Designing an antibody Fv against tail chaperonin

The target is tail chaperonin: MSGLFKQFKTNSTKEAEGVEIEFPEAQNDDGSVPTFVISRMGKSNKAYSKALDAATRPYRRQVELGTLKNDVAESLFMGVFVDTVLRGWKNVQGEDGKEIAYSKDAAISLLSELPDVYERLQEEAKLASNFRDNALEAEAKN

The starting Fv, with heavy (HC) and light (LC) chains each numbered sequentially, is: VH: QVQLVQSGAEVKKPGASVKVSCKASGYNFTNDEMHWVRQAPGQGLEWMGYIFTRSGRTKYNEKFKGKATMTSDTSASTAYMELSSLRSDDTAVYYCARTSIFIGFSLYYWGQGTTVTVSS VL: DIVMTQSPSTLSASVGDRVTITCKASQSIDDDLAWYQQKPGKAPKLLISDDPYFQSGVPSRFSGSGSGTEFTLTISSLQPDDFATYFCQQDYSSLRTFGQGTKLEIK

Folding the sequences together gives this model.
């Protein structure tokens, strides 16, 4: 397989199928690691762009003026993120230690309750290097 | 109505530090990426990095790690960038600029710029 | 690092002209490019973006096109207010980079 096909074909597949983002710092008591599957969040994700436009259309004036309230904006974005970026998870447990089955409603609830997890997933979804086959090193993070 | 107002011009000697502020008004600050961009005299724009204002998480352009420190104070709706160990080639205009979760990834709102002059 | 190279560095044109500024990326950046206008002594202003909400404040004579590695900014009928420096910027990678700028001078 040529270098062009290795580089571009595999990158396109990762962007469409998603990548796993692990949270080893939040390892469960049973040793499992919470893991989220995300697609790229960017202009090239047309589902993301289309959903964002649709979700915010009723608020267009407030968006243009920069006056849309934070809680409304966060709710709209979380819905779009869960619909078009988040693909699934594994080893995600509730406060009772029981696994939470992936669903869009469960995702909205979890990310609303754990905003640092949501923010981390947004950052990871923006990084093009997460979606390349031959990305050797992630950028240093403090 | 959305405004980013930066602190005033600074004149510093080599080796000093400077802390530039960027106060946001007319929108919610807490779910914003605040970016910093520098422009040396007669030169183009250089992206320095951003801070996620809610969590304080940062991403730095490697060129500015160790030189720049970005922080935020959500109660004051203000982001800060501190430059340490100033040299004459740190002389530039420093802009804060913001992405909006409503608009996407581009820098829609810019501060007026803060001129930092480093001279002996 | 993704290097953004603009051409020309300086462009002289008359009012009413159609002008085109080119920005080339050192690798594919899909559609993740924005254009900024900067007038002397002022902050840059977002001019063109593929963001879904980009729709306000910018005259219709400005248009952007391209994808992958080559992008253009077109001004269909140059006005006196368009005298400025124009920058492209990619946000495909976490390390955002700007082109070096194109100064548009009115003849």
């Amino acid at each position: 397989m040529s270098g062009l096909f290795k580089q571009f074909k595999t990158n396109s597949t990762k962007e469409a199928e998603g990548v796993e983002i692990e949270f080893p710092e939040a390892q469960n008591d049973d040793g499992s690691v919470p893991t989220f599957v995300i697609s790229r969040m960017g202009k090239s994700n047309k589902a993301y762009s289309k959903a964002l436009d649709a979700a915010t259309r009723p608020y267009r004036r407030q968006v243009e003026l920069g006056t849309l309230k934070n809680d409304v904006a966060e709710s709209l974005f979380m819905g779009v993120f869960v619909d078009t970026v988040l693909r699934g998870w594994k080893n995600v447990q509730g406060e009772d230690g029981k696994e939470i089955a992936y669903s869009k409603d469960a995702a909205i609830s979890l990310l609303s309750e754990l905003p640092d997890v949501y923010e981390r997933l947004q950052e990871e979804a923006k990084l093009a290097s997460n979606f390349r086959d031959n990305a050797l090193e992630a950028e240093a993070k403090n | 109505q959305v405004q980013l107002v930066q602190s005033g011009a600074e004149v510093k000697k080599p080796g000093a530090s400077v802390k530039v502020s960027c106060k946001a008004s007319g929108y919610n600050f807490t779910n914003d990426e605040m970016h910093w961009v520098r422009q040396a005299p007669g030169q183009g724009l250089e992206w320095m990095g951003y801070i996620f204002t809610r969590s304080g998480r940062t991403k730095y352009n490697e060129k500015f790690k160790g030189k720049a420190t970005m922080t935020s104070d959500t109660s004051a709706s203000t982001a800060y960038m501190e430059l340490s160990s100033l040299r004459s080639d740190d002389t530039a205009v420093y802009y804060c600029a913001r992405t909006s979760i409503f608009i996407g990834f581009s820098l829609y709102y810019w501060g007026q710029g803060t001129t930092v002059t480093v001279s002996s | 690092d993704i290097v953004m190279t603009q051409s020309p560095s300086t462009l002289s044109a008359s009012v009413g002209d159609r002008v085109t500024i080119t920005c080339k990326a050192s690798q594919s950046i899909d559609d993740d490019l924005a254009w900024y206008q900067q007038k002397p002594g002022k902050a840059p202003k977002l001019l063109i973006s593929d963001d879904p909400y980009f729709q306000s404040g910018v005259p219709s004579r400005f248009s952007g096109s391209g994808s992958g590695t080559e992008f253009t900014l077109t001004i269909s009928s140059l006005q006196p207010d368009d005298f400025a420096t124009y920058f492209c910027q990619q946000d495909y990678s976490s390390l955002r980079t700007f082109g070096q700028g194109t100064k548009l001078e009115i003849k």

All structures and outcomes here are computed predictions, and none rests on a binding measurement.

Round 1: LC Tyr53, in CDR-L2, rests against target Leu52, Asp53, Thr56 and Val63. What does the larger ring of LC Tyr53Trp do?

Result: It is predicted to be harmless but no better, so the starting Fv remains the working design. The pose shifts, and tryptophan keeps only the contacts with target Leu52 and Val63. Extra bulk seems to offer nothing here.

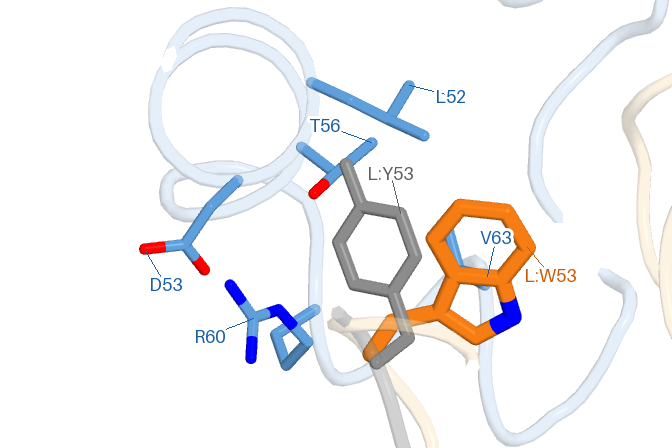
LC Tyr53Trp near target Leu52, Asp53, Thr56 and Val63, with the old side chain gray, the new one orange and target residues blue. Here and below, any dashes link polar atoms that lie close in one sampled model; the text counts only contacts that most of the models share.

Round 2: HC Glu33, in CDR-H1, forms a salt bridge with target Lys126. What happens when HC Glu33Arg reverses its charge?

Result: The variant underperforms in silico and is dropped. It cannot be placed reliably on the target, plausibly because an attraction to the lysine becomes a repulsion.

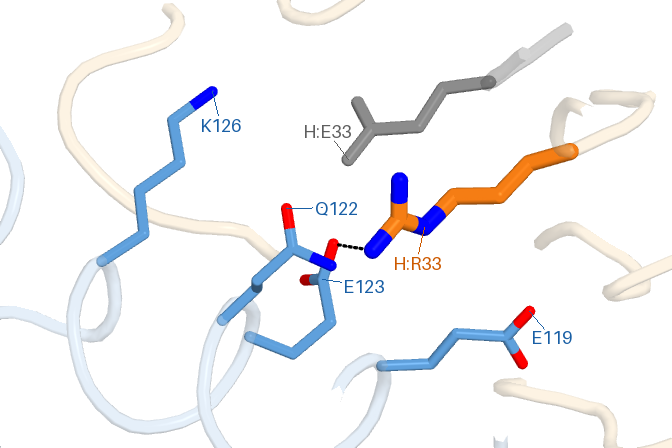
HC Glu33Arg beside target Glu119, Gln122, Glu123 and Lys126.

Round 3: HC Thr30, in CDR-H1, grazes target Asn70, while LC Tyr53 lies on the patch around target Leu52. How do HC Thr30Ile and LC Tyr53Asp fare together?

Result: The pair comes out ahead in the prediction, and both enter the working design. In a shifted pose, the isoleucine meets target Ala73 and Glu74, while the aspartate has no lasting partner. HC Tyr50 gains a hydrogen bond to target Glu123 and LC Asp30 a salt bridge to target Arg132, though LC Asp51 loses its bridge to target Lys43. The new nonpolar contact may contribute, but neither substitution can be credited alone.

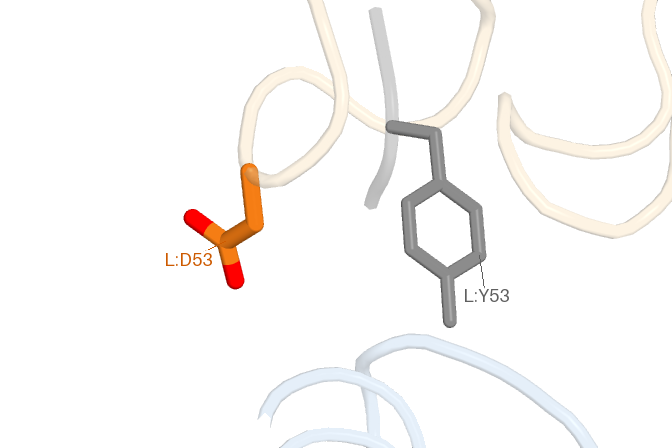
LC Tyr53Asp, with the old binder laid onto the new pose.

Round 4: HC Ser55, in CDR-H2, hydrogen-bonds to target Glu119, and HC Phe102, in CDR-H3, sits among target Leu52, Thr56, Val63, Ala73 and Phe77. What follows from HC Ser55Asn with HC Phe102Tyr?

Result: They are expected to hurt badly, and neither is kept. No dependable pose emerges. A hydroxyl may be costly in that greasy patch, or the longer asparagine may spoil the hydrogen bond; this round cannot separate the two.

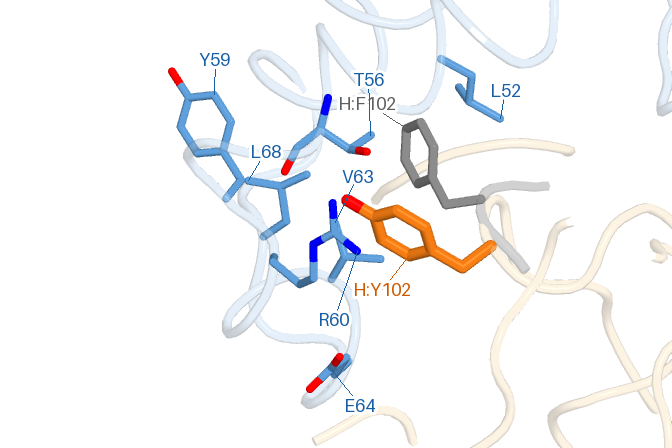
HC Phe102Tyr laid onto the earlier pose, near target Leu52, Thr56, Val63 and Leu68.

Round 5: HC Ile30 now touches target Ala73 and Glu74. How does an aromatic replacement, HC Ile30Phe, compare?

Result: Phenylalanine comes out behind in the prediction, so isoleucine stays. The ring reaches target Glu74 but not Ala73, and LC Tyr92 loses a hydrogen bond to target Arg132. The smaller, branched side chain probably fits better.

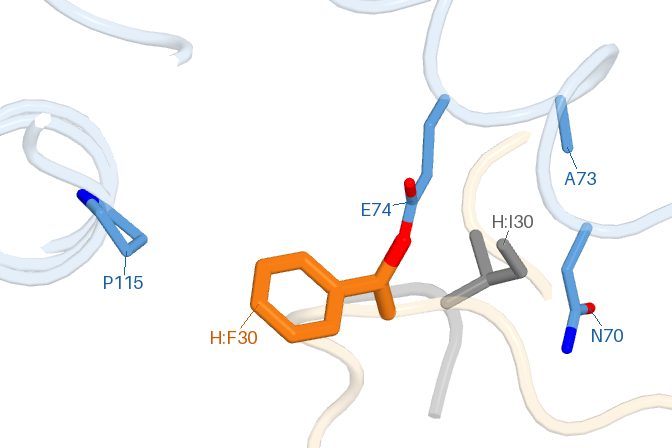
HC Ile30Phe with target Asn70, Ala73, Glu74 and Pro115.

Round 6: HC Tyr27, in CDR-H1, lies along target Gly66, Thr67 and Leu68. HC Arg54, in CDR-H2, contacts target Pro115 and bridges to Asp116 and Glu119. What about HC Tyr27Leu plus HC Arg54Lys?

Result: This combination is predicted to be harmful and is set aside. Leucine only skims target Gly66 and Asn70, and lysine pairs with target Glu74 in place of arginine's partners. Either loss could be responsible, and keeping a charge evidently need not keep its contacts.

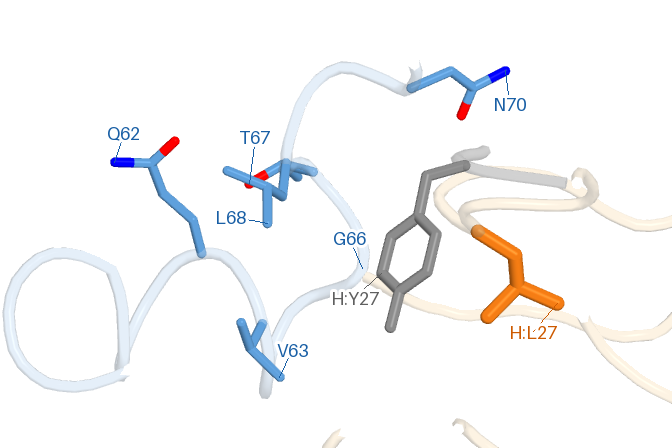
HC Tyr27Leu alongside target Gly66, Thr67, Leu68 and Asn70.

Round 7: HC Arg57, in CDR-H2, makes a salt bridge with target Glu123. What is the effect of HC Arg57His?

Result: Histidine underperforms in silico, and arginine is retained. Shorter and mostly uncharged, histidine makes no persistent contact, so the missing bridge is the likely cost.

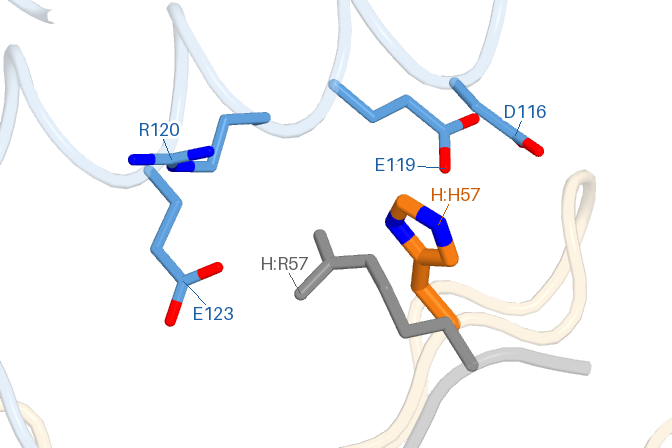
HC Arg57His near target Asp116, Glu119, Arg120 and Glu123.

Round 8: HC Arg54 engages target Pro115, Asp116 and Glu119, while LC Ser93, in CDR-L3, brushes target Leu127. Where do HC Arg54Ser and LC Ser93Lys lead?

Result: The variant comes out far behind in the prediction and is discarded. Its pose is uncertain. Serine cannot replace arginine's salt bridges, which is a plausible cause, although the new lysine may share the blame.

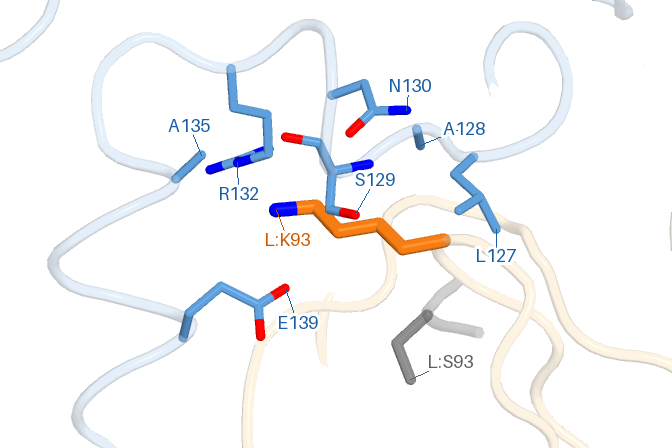
LC Ser93Lys laid onto the earlier pose, near target Leu127, Ala128, Ser129 and Arg132.

Round 9: HC Phe102 occupies the patch formed by target Leu52, Thr56, Val63, Ala73 and Phe77. What does HC Phe102Thr do there?

Result: The substitution is expected to hurt, so phenylalanine remains. Threonine touches only target Val63. The pose shifts and HC Ile101 picks up target Thr56 and Val63, apparently too little to make up for the ring.

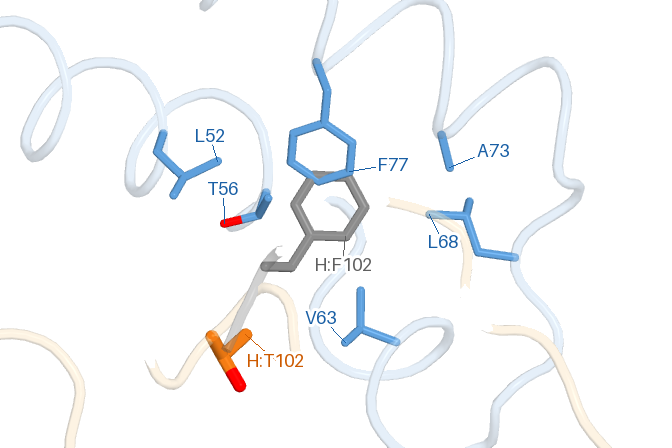
HC Phe102Thr among target Leu52, Thr56, Val63, Ala73 and Phe77.

Round 10: LC Asp91, in CDR-L3, has no stable target partner in the working design. Does LC Asp91Val make a difference?

Result: It is predicted to be harmful and is not adopted. Valine finds no partner either, so the contacts leave this outcome unexplained.

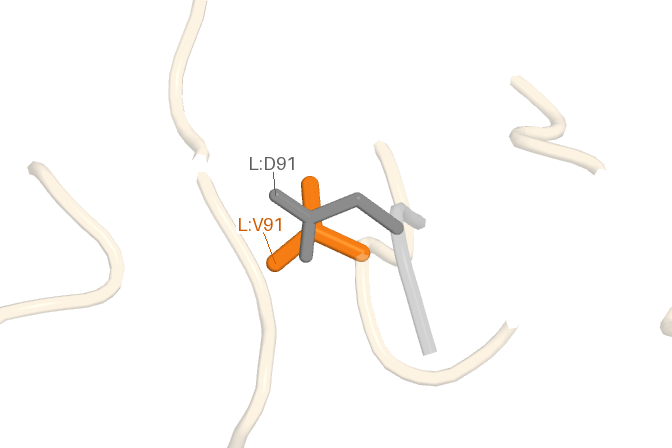
A close-up of LC Asp91Val.

Round 11: HC Tyr108, in CDR-H3, just reaches target Glu64. How does the positive charge of HC Tyr108Lys play out?

Result: Lysine underperforms in silico, leaving the working design unchanged. It forms no lasting contact, and as the pose shifts, some contacts appear while others go, including the bridge from LC Asp30 to target Arg132. The rearrangement may cost more than it returns.

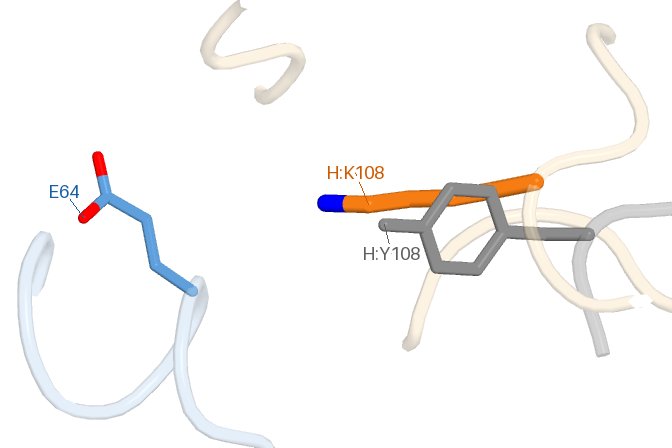
HC Tyr108Lys and target Glu64.

Round 12: HC Glu33 still pairs with target Lys126. What if HC Glu33Trp puts a large neutral ring there?

Result: Tryptophan is predicted to be very harmful and is rejected. As with arginine, no reliable pose is found. Both replacements remove the acid and add bulk, suggesting that the salt bridge, and perhaps the limited space, matters.

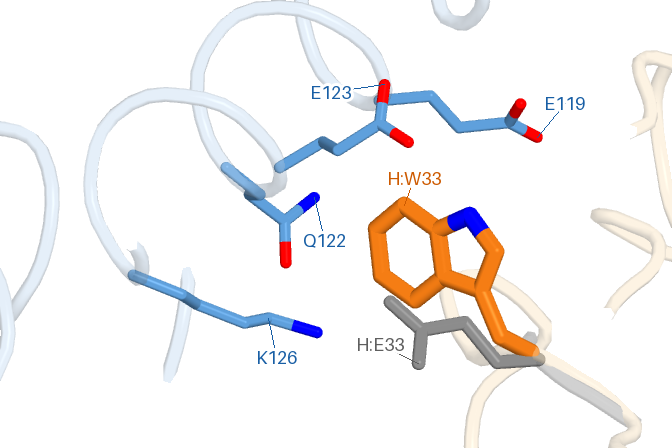
HC Glu33Trp laid onto the earlier pose, near target Glu119, Glu123 and Lys126.

Round 13: LC Ser94, in CDR-L3, makes only glancing contact with target Leu127. What comes of LC Ser94Leu?

Result: Leucine outperforms serine in silico and joins the working design. It settles against target Leu127, while HC Phe29 gains contact with target Phe77. Pairing the two leucines probably shields nonpolar surface that serine leaves exposed.

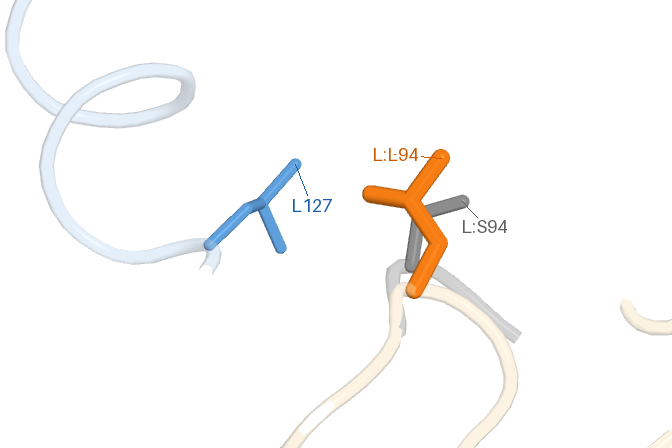
LC Ser94Leu next to target Leu127.

Round 14: LC Asp32, in CDR-L1, forms salt bridges with target Arg40 and Lys43. How does the design respond to LC Asp32Val?

Result: The substitution is expected to help and is carried forward. Valine only grazes target Arg40 and Ala128, but the pose shifts. HC Asn31 now hydrogen-bonds to target Lys126, HC Tyr50 leans on target Glu123, and the backbones of LC Tyr92 and target Ser129 share a hydrogen bond. These gains may outweigh the lost bridges and some lost packing, including that of HC Phe29 on target Phe77.

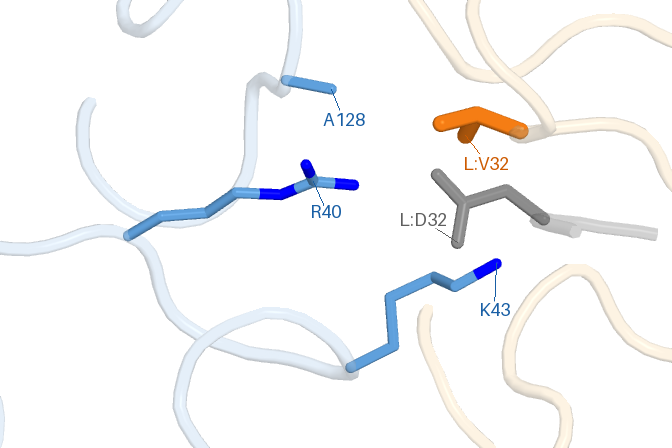
LC Asp32Val with target Arg40, Lys43 and Ala128.

Round 15: LC Ser93 lightly touches target Leu127 and Ser129. What does an acid, LC Ser93Asp, bring?

Result: It comes out behind in the prediction, and serine stays. Aspartate contacts target Ala128 and hydrogen-bonds to its backbone, but the pose moves. HC Asn31 loses target Lys126, and HC Arg57 loses its bridge to target Glu119 while nearing the like-charged target Arg120. The local gain seems to be paid for elsewhere.

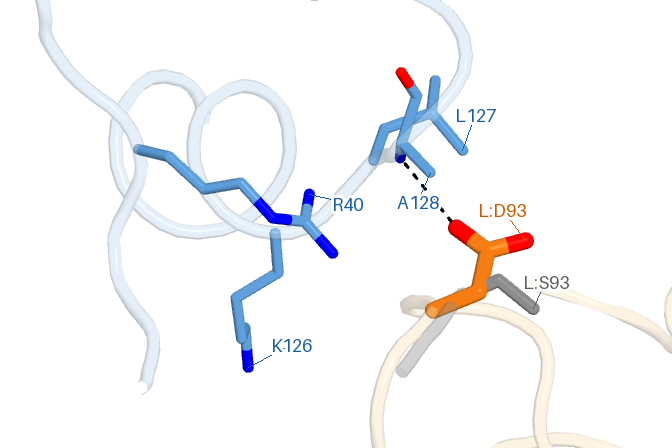
LC Ser93Asp, with the old binder laid onto the new pose, near target Arg40, Lys126, Leu127 and Ala128.

Round 16: HC Asn28, in CDR-H1, skims target Leu68, Asn70 and Ala73. How does HC Asn28Val fare?

Result: Valine underperforms in silico by a wide margin and is not kept. It packs against target Gly66 and Leu68, and LC Asp30 gains a bridge to target Arg132, so the contacts do not account for the drop.

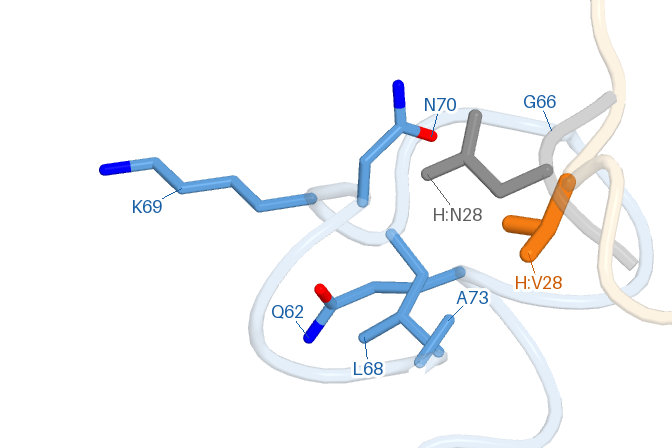
HC Asn28Val near target Gly66, Leu68, Asn70 and Ala73.

The best design overall carries HC Thr30Ile, LC Asp32Val, LC Tyr53Asp and LC Ser94Leu. It comes out far ahead of the start in the prediction, with a confidently modelled interface.

Its sequence is: VH: QVQLVQSGAEVKKPGASVKVSCKASGYNFINDEMHWVRQAPGQGLEWMGYIFTRSGRTKYNEKFKGKATMTSDTSASTAYMELSSLRSDDTAVYYCARTSIFIGFSLYYWGQGTTVTVSS VL: DIVMTQSPSTLSASVGDRVTITCKASQSIDDVLAWYQQKPGKAPKLLISDDPDFQSGVPSRFSGSGSGTEFTLTISSLQPDDFATYFCQQDYSLLRTFGQGTKLEIK

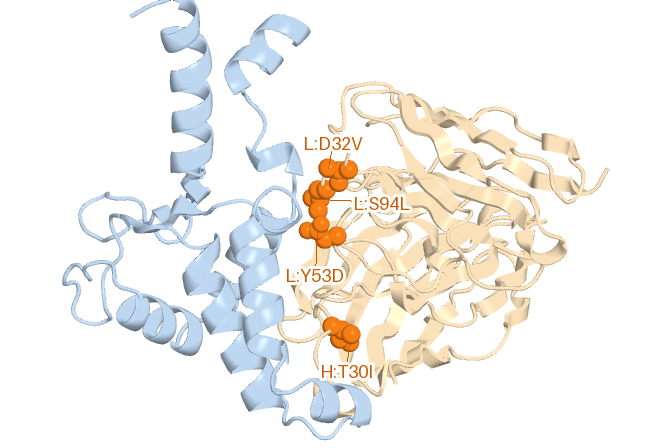
The whole final complex, with the target pale blue, the binder pale orange and side chains that differ from the start as orange spheres.

The predictions favor a binder that matches the charges on the target helix running from Asp116 to Lys126. That means an acid at HC 33 for target Lys126, and arginines at HC 54 and HC 57 for target Asp116, Glu119 and Glu123, supported by hydrogen bonds from HC Asn31, HC Tyr50 and HC Ser55. They also favor nonpolar side chains on nonpolar surface: phenylalanine at HC 102 against target Leu52 and Thr56, and leucine at LC 94 against target Leu127. Isoleucine is preferred to phenylalanine at HC 30, and valine to aspartate at LC 32. HC Phe29, HC Ile101, HC Phe105 and LC Tyr92 also carry the modelled interface, though no round tests them.

The predictions disfavor replacing HC Glu33 with a basic or bulky residue, giving up the CDR-H2 arginines, or shrinking HC Phe102. They also argue against valine at HC 28 or LC 91, lysine at HC 108 and aspartate at LC 93, all positions whose sparse contacts might make them look free to change.